# Stepwise changes to a minibinder against DprA

The target was the protecting protein DprA from the Patescibacteria group, or possibly one domain of it.

Target sequence: MKYLITGLLDKKASGYPKNLSGLIDPPEIYVKGEIRAEDQMAIAVVGTRNPSKYGMEMAKIFTRALASNGVTIVSGLARGVDTIAHKTALDVSGRTIAVFGSGLNIIYPPENRKLADRILENGALISEFPEDTKPLPKNFLARNRIISGLSLGVLVIEGGNRSGTLSTAAHAANQGREVFAIPGRVDNPASFAPNFLIENGAKMVRTPKDILDAFV

Starting minibinder: MEDLEDELDEEFDEAAEEVREIESELLENNDGNPSEEALREYDELFTSFVQVALYYAQNEPPNDERDRKMLSVFKRIFRILIRVRRRAR

Predicted structure:
Amino acid sequence: MKYLITGLLDKKASGYPKNLSGLIDPPEIYVKGEIRAEDQMAIAVVGTRNPSKYGMEMAKIFTRALASNGVTIVSGLARGVDTIAHKTALDVSGRTIAVFGSGLNIIYPPENRKLADRILENGALISEFPEDTKPLPKNFLARNRIISGLSLGVLVIEGGNRSGTLSTAAHAANQGREVFAIPGRVDNPASFAPNFLIENGAKMVRTPKDILDAFV
Amino acid sequence: MEDLEDELDEEFDEAAEEVREIESELLENNDGNPSEEALREYDELFTSFVQVALYYAQNEPPNDERDRKMLSVFKRIFRILIRVRRRAR
Repeated sequence: MKYLITGLLDKKASGYPKNLSGLIDPPEIYVKGEIRAEDQMAIAVVGTRNPSKYGMEMAKIFTRALASNGVTIVSGLARGVDTIAHKTALDVSGRTIAVFGSGLNIIYPPENRKLADRILENGALISEFPEDTKPLPKNFLARNRIISGLSLGVLVIEGGNRSGTLSTAAHAANQGREVFAIPGRVDNPASFAPNFLIENGAKMVRTPKDILDAFV
Repeated sequence: MEDLEDELDEEFDEAAEEVREIESELLENNDGNPSEEALREYDELFTSFVQVALYYAQNEPPNDERDRKMLSVFKRIFRILIRVRRRAR
């Protein structure tokens, strides 16, 4: 076995992510693959599981630029924007971290098994849950606070009015992390989440430089 | 059925009122660095709201009025967190 799941790590453990240790109530986590010091420079990229053509292109453009500039890409291994973000980071030899809503022995969705294997070669898989925990909807929403907690900011690309990306953005705000959103067309229901967040204080971004400049 | 919907409406209305009360306290006492106690109170409110909103989203079909109430509470919480947390840094 090339990669092993760690024992349960708390904030005192070697290899515990530094951004996560700064939270008020840092979670205990399992890790597969490797967390590196450079992963402190991390941006979460999240969005709908069914992106428009625009959403797919924006996920690729922004993720490519961030990862090419040494930013570790954090996401949830979900279909859609998450998958695009992970693949794009790896395609430019960048680092990426996937946060599971299941135990690390359970790859969900199953079609992302090969992607999870690629992530291990230049990143890590993280879960709060014991290794055989089933992928329950409540666990995916609970997981979102770890996506934001690993990251200096969260980029929201597309999502509807009941989208889990709103939860990730709210966690980011609660953790004192930046919330970025790419504006969308008003005639696309998936534009609701990013436009709603921008209207209410998230930073509108039009180019990857808008994100990179926020941390210089 | 109707009793459950009334309970959800009451939960969102109560969350909205609690947000207003804690929001007032945070703004009055926010001279740049909110206290640990104020942050803990807001974290508890946020956690309670997320649990109710999560239950609603997972177990109930879309309802325009209830969705609007949920988003109104989210909006208020999000706006305050953005301002308070940015100023504290």

All structures and outcomes here were computed, and none was measured.

## Step 1: glutamine 58 to leucine

The prediction was that changing glutamine 58 to leucine left binding about the same. On the binder's second helix, Gln58 only grazed the target's Pro137 and Leu141, and leucine grazed Pro137 alone. The more hydrophobic side chain apparently found little to bury, and the starting design remained the reference.

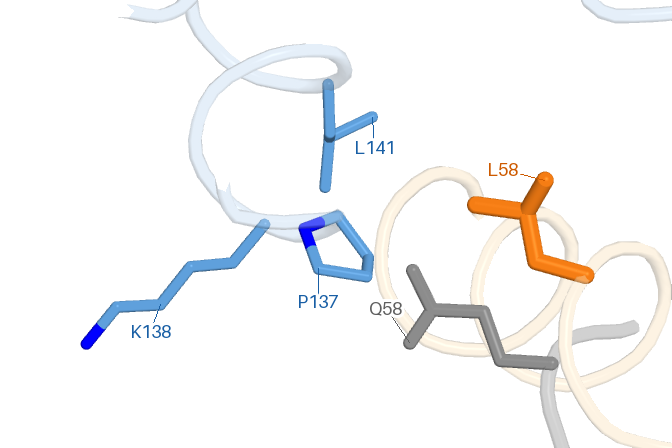
Binder glutamine 58 (old side chain, gray) to leucine (new, orange), with target Pro137, Lys138 and Leu141 (blue). Only one of the repeated predictions is pictured each time, with dashes for its possible hydrogen bonds; the discussion ignores those that don't recur across predictions.

## Step 2: alanine 57 to tryptophan, arginine 79 to histidine

The computed binding call for alanine 57 to tryptophan with arginine 79 to histidine was a loss. Ala57 had made a backbone hydrogen bond to the target's Arg162, while Arg79, on the binder's third helix, had rested against target Asn200. The variant could not be placed reliably, so neither change could be singled out. Both were dropped.

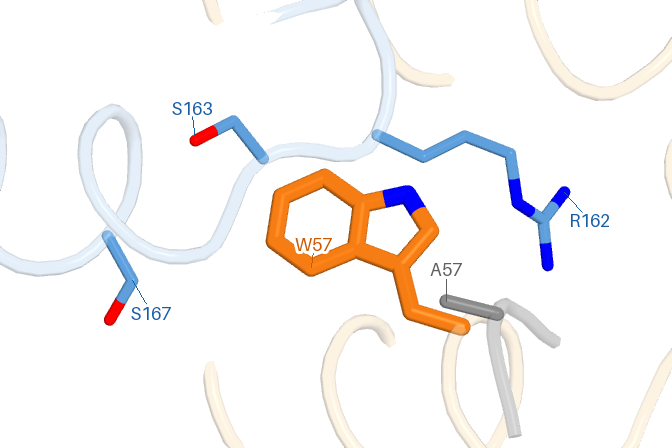
Binder alanine 57 to tryptophan, with target Arg162, Ser163 and Ser167.

## Step 3: phenylalanine 78 to tyrosine, isoleucine 82 to aspartate

With phenylalanine 78 changed to tyrosine and isoleucine 82 to aspartate, binding was expected to weaken greatly. Phe78 had occupied a largely nonpolar target pocket including Ala173, Val179, Leu197 and Ala202, and the binder's Ile82 had also touched Ala173. No dependable pose emerged. Burying a hydroxyl or a charge there would plausibly be costly, since both must shed water. The reference stood.

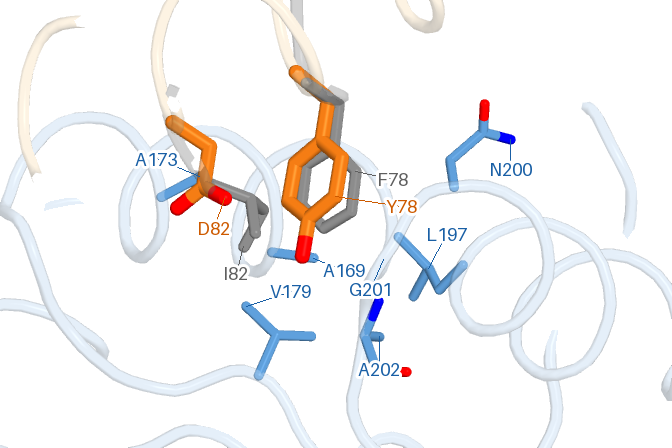
Binder phenylalanine 78 to tyrosine and isoleucine 82 to aspartate, with target Ala173, Val179, Leu197 and Ala202.

## Step 4: aspartate 67 to glutamate, arginine 89 to valine

For aspartate 67 to glutamate with arginine 89 to valine, the predicted outcome was a loss of affinity. Asp67, on the third helix, had formed a salt bridge with target Arg162. The binder's terminal Arg89 had paired with target Glu178 and hydrogen-bonded to the backbone of target Gly176. Glutamate lengthens the acid and valine removes a charge, but an uncertain pose left the cause open. Neither was kept.

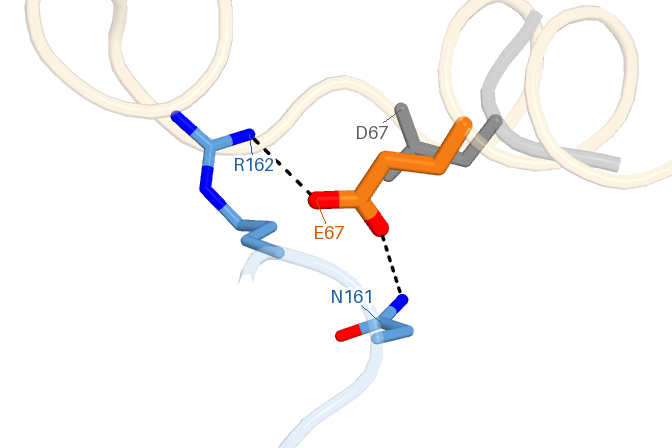
Binder aspartate 67 to glutamate, with target Asn161 and Arg162.

## Step 5: arginine 86 to lysine

Checked in silico, arginine 86 to lysine looked like a wash. Arg86, late in the third helix, had formed a salt bridge with target Glu178 and a hydrogen bond to the backbone of target Gly201. Lysine held no lasting contact, and the binder's Arg89 also lost its bridge to Glu178. These links apparently added little, perhaps because water competes well for charged groups. The reference kept arginine.

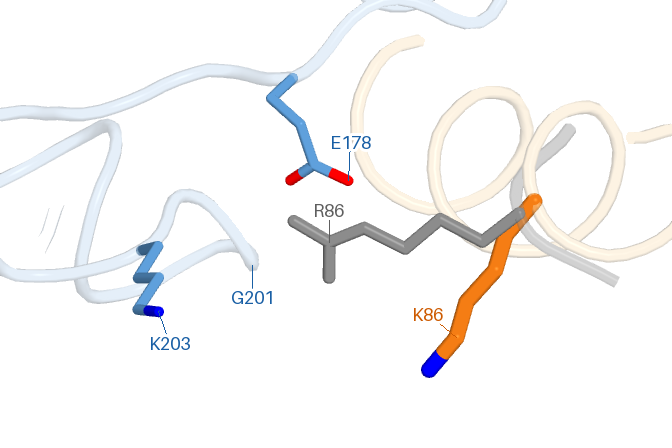
Binder arginine 86 to lysine, with target Glu178, Gly201 and Lys203.

## Step 6: alanine 57 to leucine, arginine 85 to histidine

The prediction was that alanine 57 to leucine with arginine 85 to histidine strengthened binding. Leu57 kept the backbone hydrogen bond to target Arg162 and added packing against it, as the hydrocarbon stem of arginine allows. On the third helix, His85 retained Arg85's bond to the backbone of target Asn174 and its contact with target Gly176, but gave up the other Asn174 contacts.

Elsewhere, binder Tyr56 left target Arg162, and binder Phe78 left target Ala170. The leucine's packing may have outweighed these losses, though neither change was tested alone. Both entered the reference.

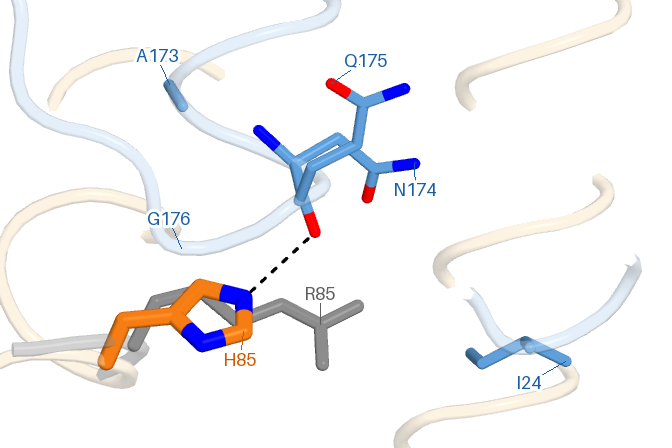
Binder arginine 85 to histidine, with target Ala173, Asn174, Gln175 and Gly176.

## Step 7: valine 50 to isoleucine

The computed binding call for valine 50 to isoleucine was essentially no change. Val50, on the second helix, brushed the target's Ala170 and His171, and isoleucine brushed only Ala170. An extra carbon on a branched side chain seemed too little to close the gap, and valine stayed.

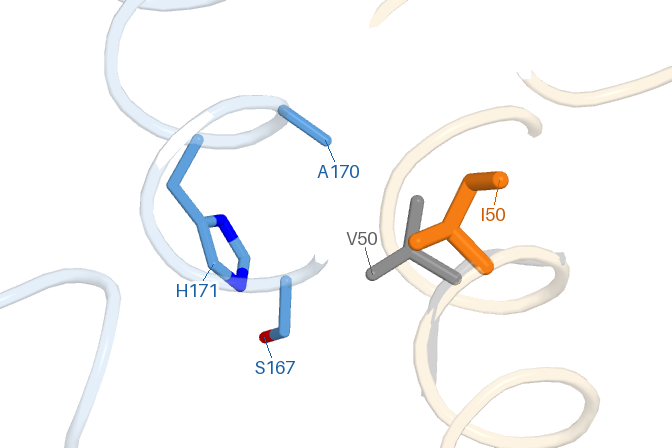
Binder valine 50 to isoleucine, with target Ser167, Ala170 and His171.

## Step 8: glutamate 60 to lysine

When glutamate 60 was changed to lysine, binding was expected to weaken. In the loop after the binder's second helix, both residues made a backbone hydrogen bond to target Arg162, so the contacts did not explain the result. A positive charge near that arginine may have been unfavorable. The change was discarded.

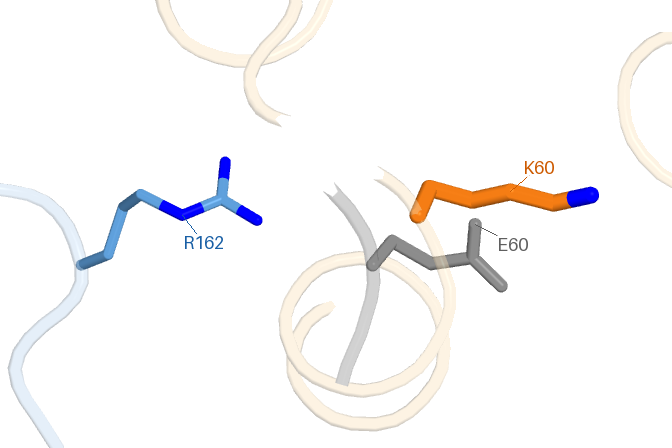
Binder glutamate 60 to lysine, with target Arg162.

## Step 9: leucine 71 to phenylalanine

For leucine 71 to phenylalanine, the predicted outcome was a gain of affinity. Leu71, on the third helix, had leaned on the target's Phe192 and Phe196. Phenylalanine kept both and also reached target Asn161 and Leu166, suggesting that a broad ring filled this aromatic patch more completely.

The binder's Arg89 gained a hydrogen bond to the backbone of target Gly176, while binder Leu57 and Glu60 lost their backbone bonds to target Arg162. Phe71 was carried forward.

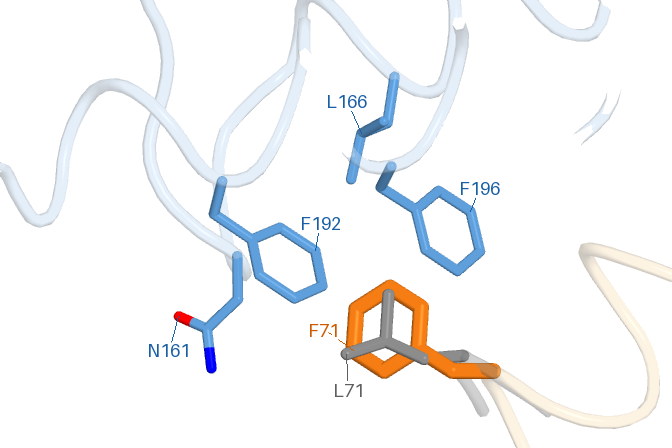
Binder leucine 71 to phenylalanine, with target Asn161, Leu166, Phe192 and Phe196.

## Step 10: glutamate 60 to aspartate

Checked in silico, glutamate 60 to aspartate looked like a downgrade. Either acid only skimmed target Arg162, and the binder's Leu57 even recovered its backbone bond to that residue. The contacts offered no explanation, and the reference kept glutamate.

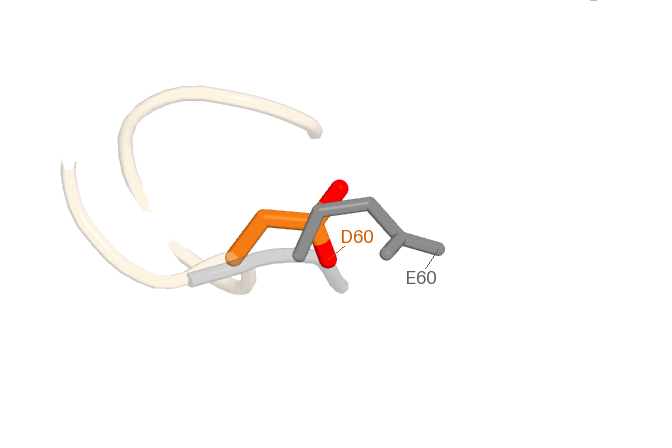
Binder glutamate 60 to aspartate, with no target residue near enough to draw.

## Step 11: asparagine 29 to alanine, phenylalanine 78 to leucine

The prediction was that asparagine 29 to alanine with phenylalanine 78 to leucine weakened binding sharply. Position 29, in a binder loop, had no stable target contact before or after. Leu78 touched target Phe196 but lost the ring's contacts with target Ala173, Val179, Leu197, Asn200 and Ala202, and binder Ile82 shifted from target Ala173 to Gly201. An underfilled pocket was the likelier cause, although the loop change could not be excluded. Both were rejected.

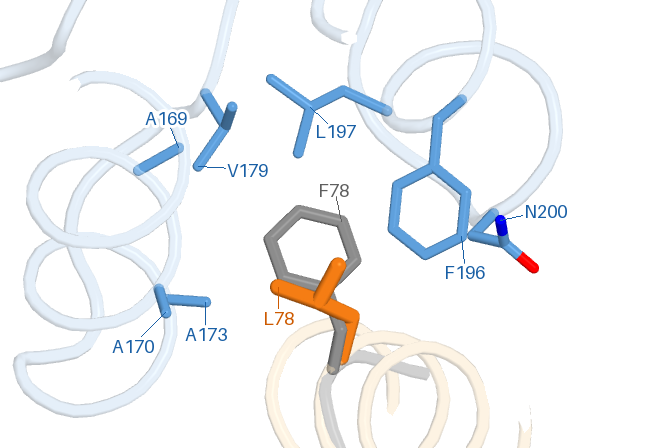
Binder phenylalanine 78 to leucine, with target Ala173, Val179, Phe196 and Leu197.

## Step 12: aspartate 67 to tyrosine

The computed binding call for aspartate 67 to tyrosine was a large loss. Tyrosine lay against target Asn161 and hydrogen-bonded to target Arg162, but the salt bridge was gone. Because this change came alone, it suggested that a bulky neutral group could not replace a compact acid beside that arginine. Asp67 stayed.

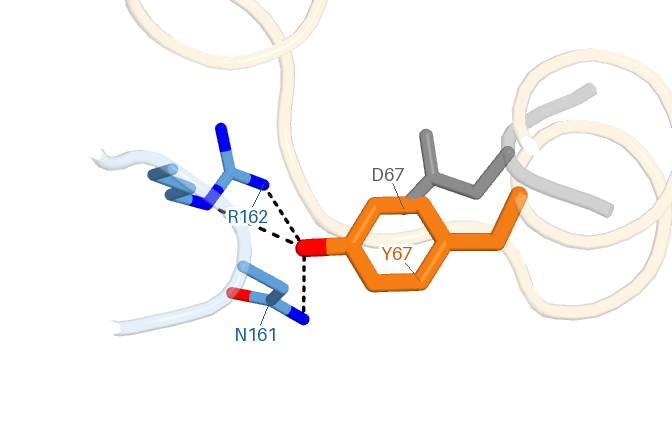
Binder aspartate 67 to tyrosine, with target Asn161 and Arg162.

## Step 13: leucine 54 to tyrosine, glutamate 60 to proline, proline 62 to glycine, histidine 85 to arginine

With leucine 54 changed to tyrosine, glutamate 60 to proline, proline 62 to glycine and histidine 85 to arginine, binding was expected to fall steeply. Tyr54 still met target Leu141, and Arg85 matched histidine's contacts with target Asn174 and Gly176. In the binder's loop, however, Pro60 lost touch with target Arg162, and Gly62 only grazed it where proline had packed. Binder Arg89 also lost its bond to Gly176.

Proline restricts a backbone and glycine loosens it, so the loop may have been disturbed, but no change was isolated. None was kept.

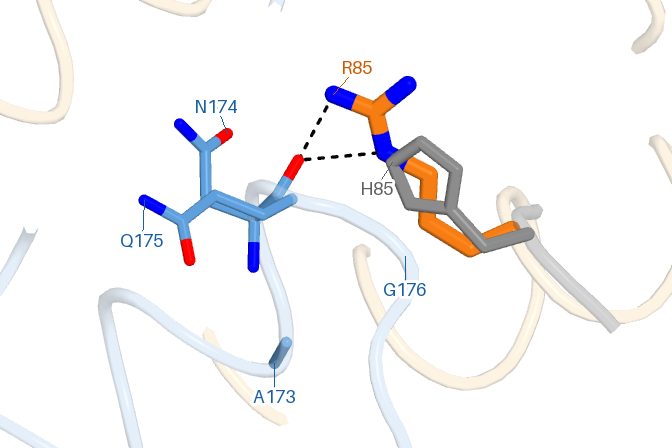
Binder histidine 85 to arginine, with target Ala173, Asn174, Gln175 and Gly176.

## Step 14: valine 50 to methionine, glutamate 60 to aspartate, leucine 81 to isoleucine, arginine 83 to glutamate

For valine 50 to methionine, glutamate 60 to aspartate, leucine 81 to isoleucine and arginine 83 to glutamate together, the predicted outcome was a gain of affinity. The long, flexible Met50 settled against target Ser167 and Ala170, and Asp60 made a backbone hydrogen bond to target Arg162. On the third helix, Ile81 kept leucine's contacts with target Ala173 and Asn174, while position 83 remained without a steady partner.

Binder Phe78 regained target Ala170, binder Ile82 met target Gly201, and binder His85 bonded to the backbone of target Gly176, though binder Arg86 lost its polar links. Methionine's reach was a plausible contributor, but the credit belonged to the set, which became the reference. Notably, it included Asp60, which had been unfavorable alone.

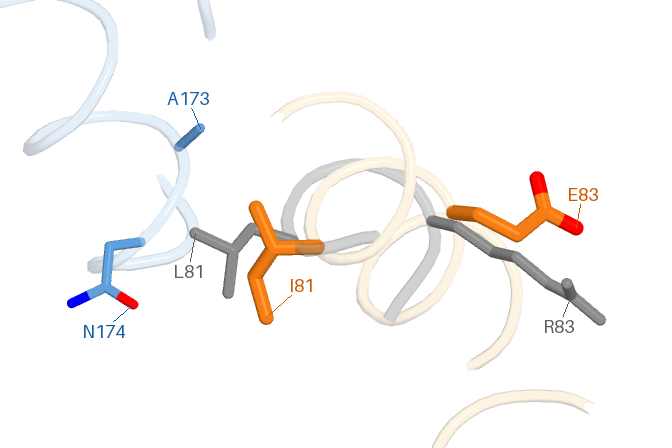
Binder leucine 81 to isoleucine and arginine 83 to glutamate, with target Ala173 and Asn174.

## Step 15: aspartate 43 to asparagine, aspartate 60 to arginine, phenylalanine 78 to tyrosine, isoleucine 82 to valine

Checked in silico, the combination of aspartate 43 to asparagine, aspartate 60 to arginine, phenylalanine 78 to tyrosine and isoleucine 82 to valine looked like a downgrade. Asn43, on the second helix, lost the hydrogen bond to target Asn174, and Arg60 lost the backbone bond to target Arg162. Tyr78 no longer reached target Ala170, Val179 or Ala202, and Val82 traded target Gly201 for a faint touch on Ala173. Every changed site gave something up, so the cost may have been shared. The reference stood.

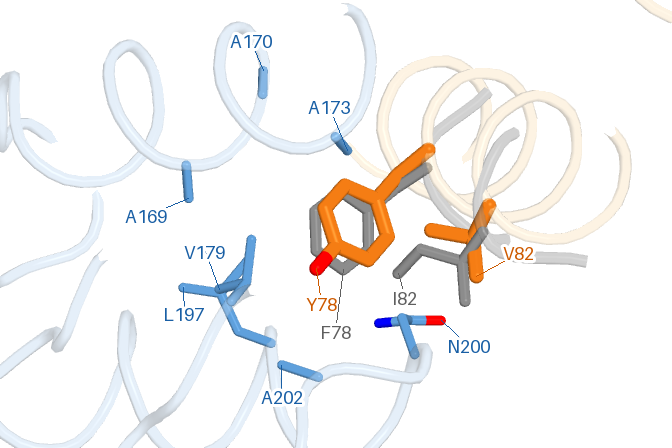
Binder phenylalanine 78 to tyrosine and isoleucine 82 to valine, with target Ala173, Val179, Leu197 and Asn200.

## Step 16: leucine 57 to glutamine, phenylalanine 78 to serine

The prediction was that leucine 57 to glutamine with phenylalanine 78 to serine weakened binding severely. Leu57 had lain along target Arg162, and Phe78 had filled the nonpolar pocket. A small, polar serine would probably leave that pocket empty, but without a trustworthy pose or separate tests this remained an inference. Neither change was retained.

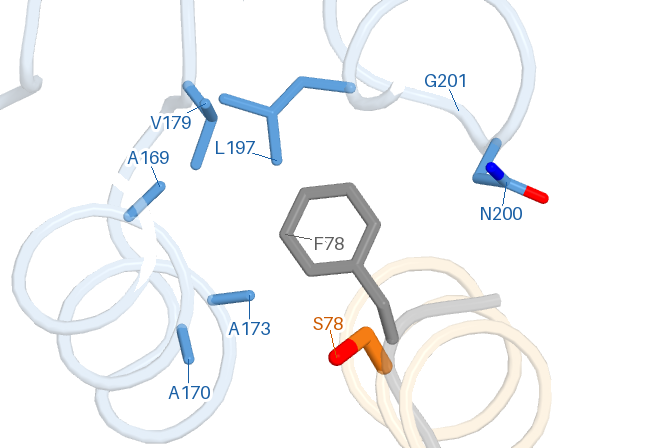
Binder phenylalanine 78 to serine, overlaid on the reference pose, with target Ala170, Ala173, Val179 and Leu197.

## Step 17: glutamine 58 to isoleucine, lysine 75 to arginine

The computed binding call for glutamine 58 to isoleucine with lysine 75 to arginine was roughly no change. Ile58 added target Pro137 to an existing contact with Leu141. Arg75, on the third helix, kept lysine's packing against target Phe196 and Asn200 and added a hydrogen bond to the latter. The extra contacts brought no evident benefit, and the pair was set aside.

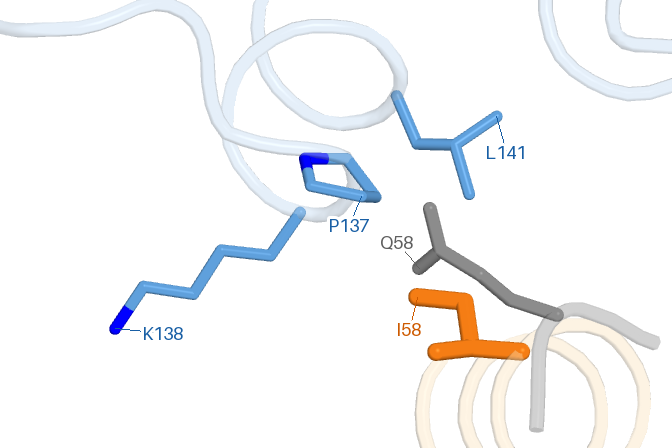
Binder glutamine 58 to isoleucine, with target Pro137, Lys138 and Leu141.

## Step 18: leucine 57 to glycine, glutamine 58 to aspartate, phenylalanine 78 to leucine, arginine 79 to histidine

With leucine 57 changed to glycine, glutamine 58 to aspartate, phenylalanine 78 to leucine and arginine 79 to histidine, binding was expected to weaken greatly. Gly57 exchanged packing against target Arg162 for a backbone bond, Asp58 lost target Leu141, and His79 lost target Asn200. Leu78 reached only target Ala170 and Phe196, again vacating most of the pocket. A new salt bridge from binder Lys75 to target Glu199 apparently could not offset so much lost packing, and the set was dropped.

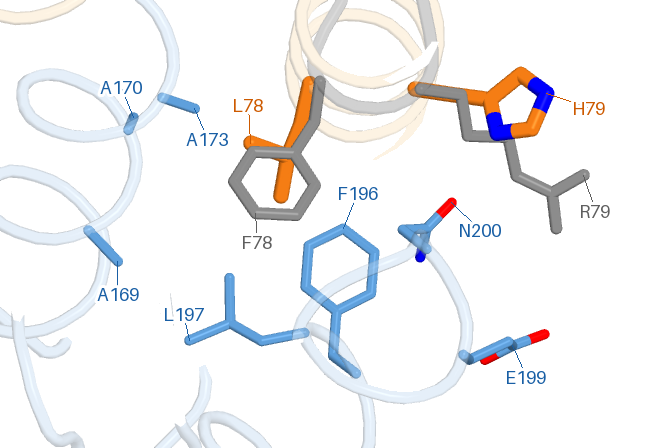
Binder phenylalanine 78 to leucine and arginine 79 to histidine, with target Ala170, Phe196, Leu197 and Asn200.

## The final design

The reference from step 14 was the best overall and was predicted to bind far better than the start. It carried Met50, Leu57, Asp60, Phe71, Ile81, Glu83 and His85, and its interface was modelled with confidence.

Final minibinder: MEDLEDELDEEFDEAAEEVREIESELLENNDGNPSEEALREYDELFTSFMQVALYYLQNDPPNDERDRKMFSVFKRIFRIIIEVHRRAR

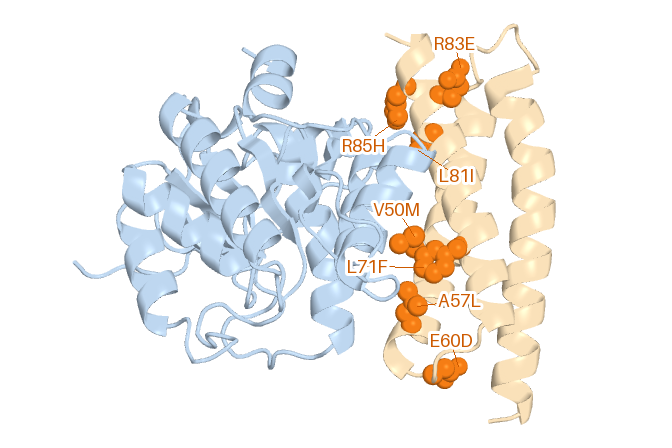
The whole final complex, with the target pale blue, the binder pale orange and side chains that differ from the start as orange spheres.

## What this target wants from a binder

The predictions favored a nonpolar core presented by the binder's second and third helices. Phenylalanine suited position 78, in the pocket around target Ala173, Val179 and Leu197. Every variant with tyrosine, leucine or serine there fared worse, although each carried other changes. Phenylalanine at 71, against target Phe192 and Phe196, was the only gain shown in isolation. Binder Phe46 and Phe74 also lined the interface but were never varied.

Around target Arg162, the predictions favored a short acid at binder position 67 and, as part of a pair, leucine at 57. Methionine at 50 and histidine at 85 likewise had support only in combination. Position 60 depended on context, and variants with a basic residue or proline there did poorly.

Added contacts at binder positions 58 and 75 made little predicted difference, as did losing the salt bridges to target Glu178. Overall, the predictions favored filling the nonpolar sites with aromatic rings while avoiding a smaller or more polar residue at 78, a replacement for Asp67, or positive charge at 60.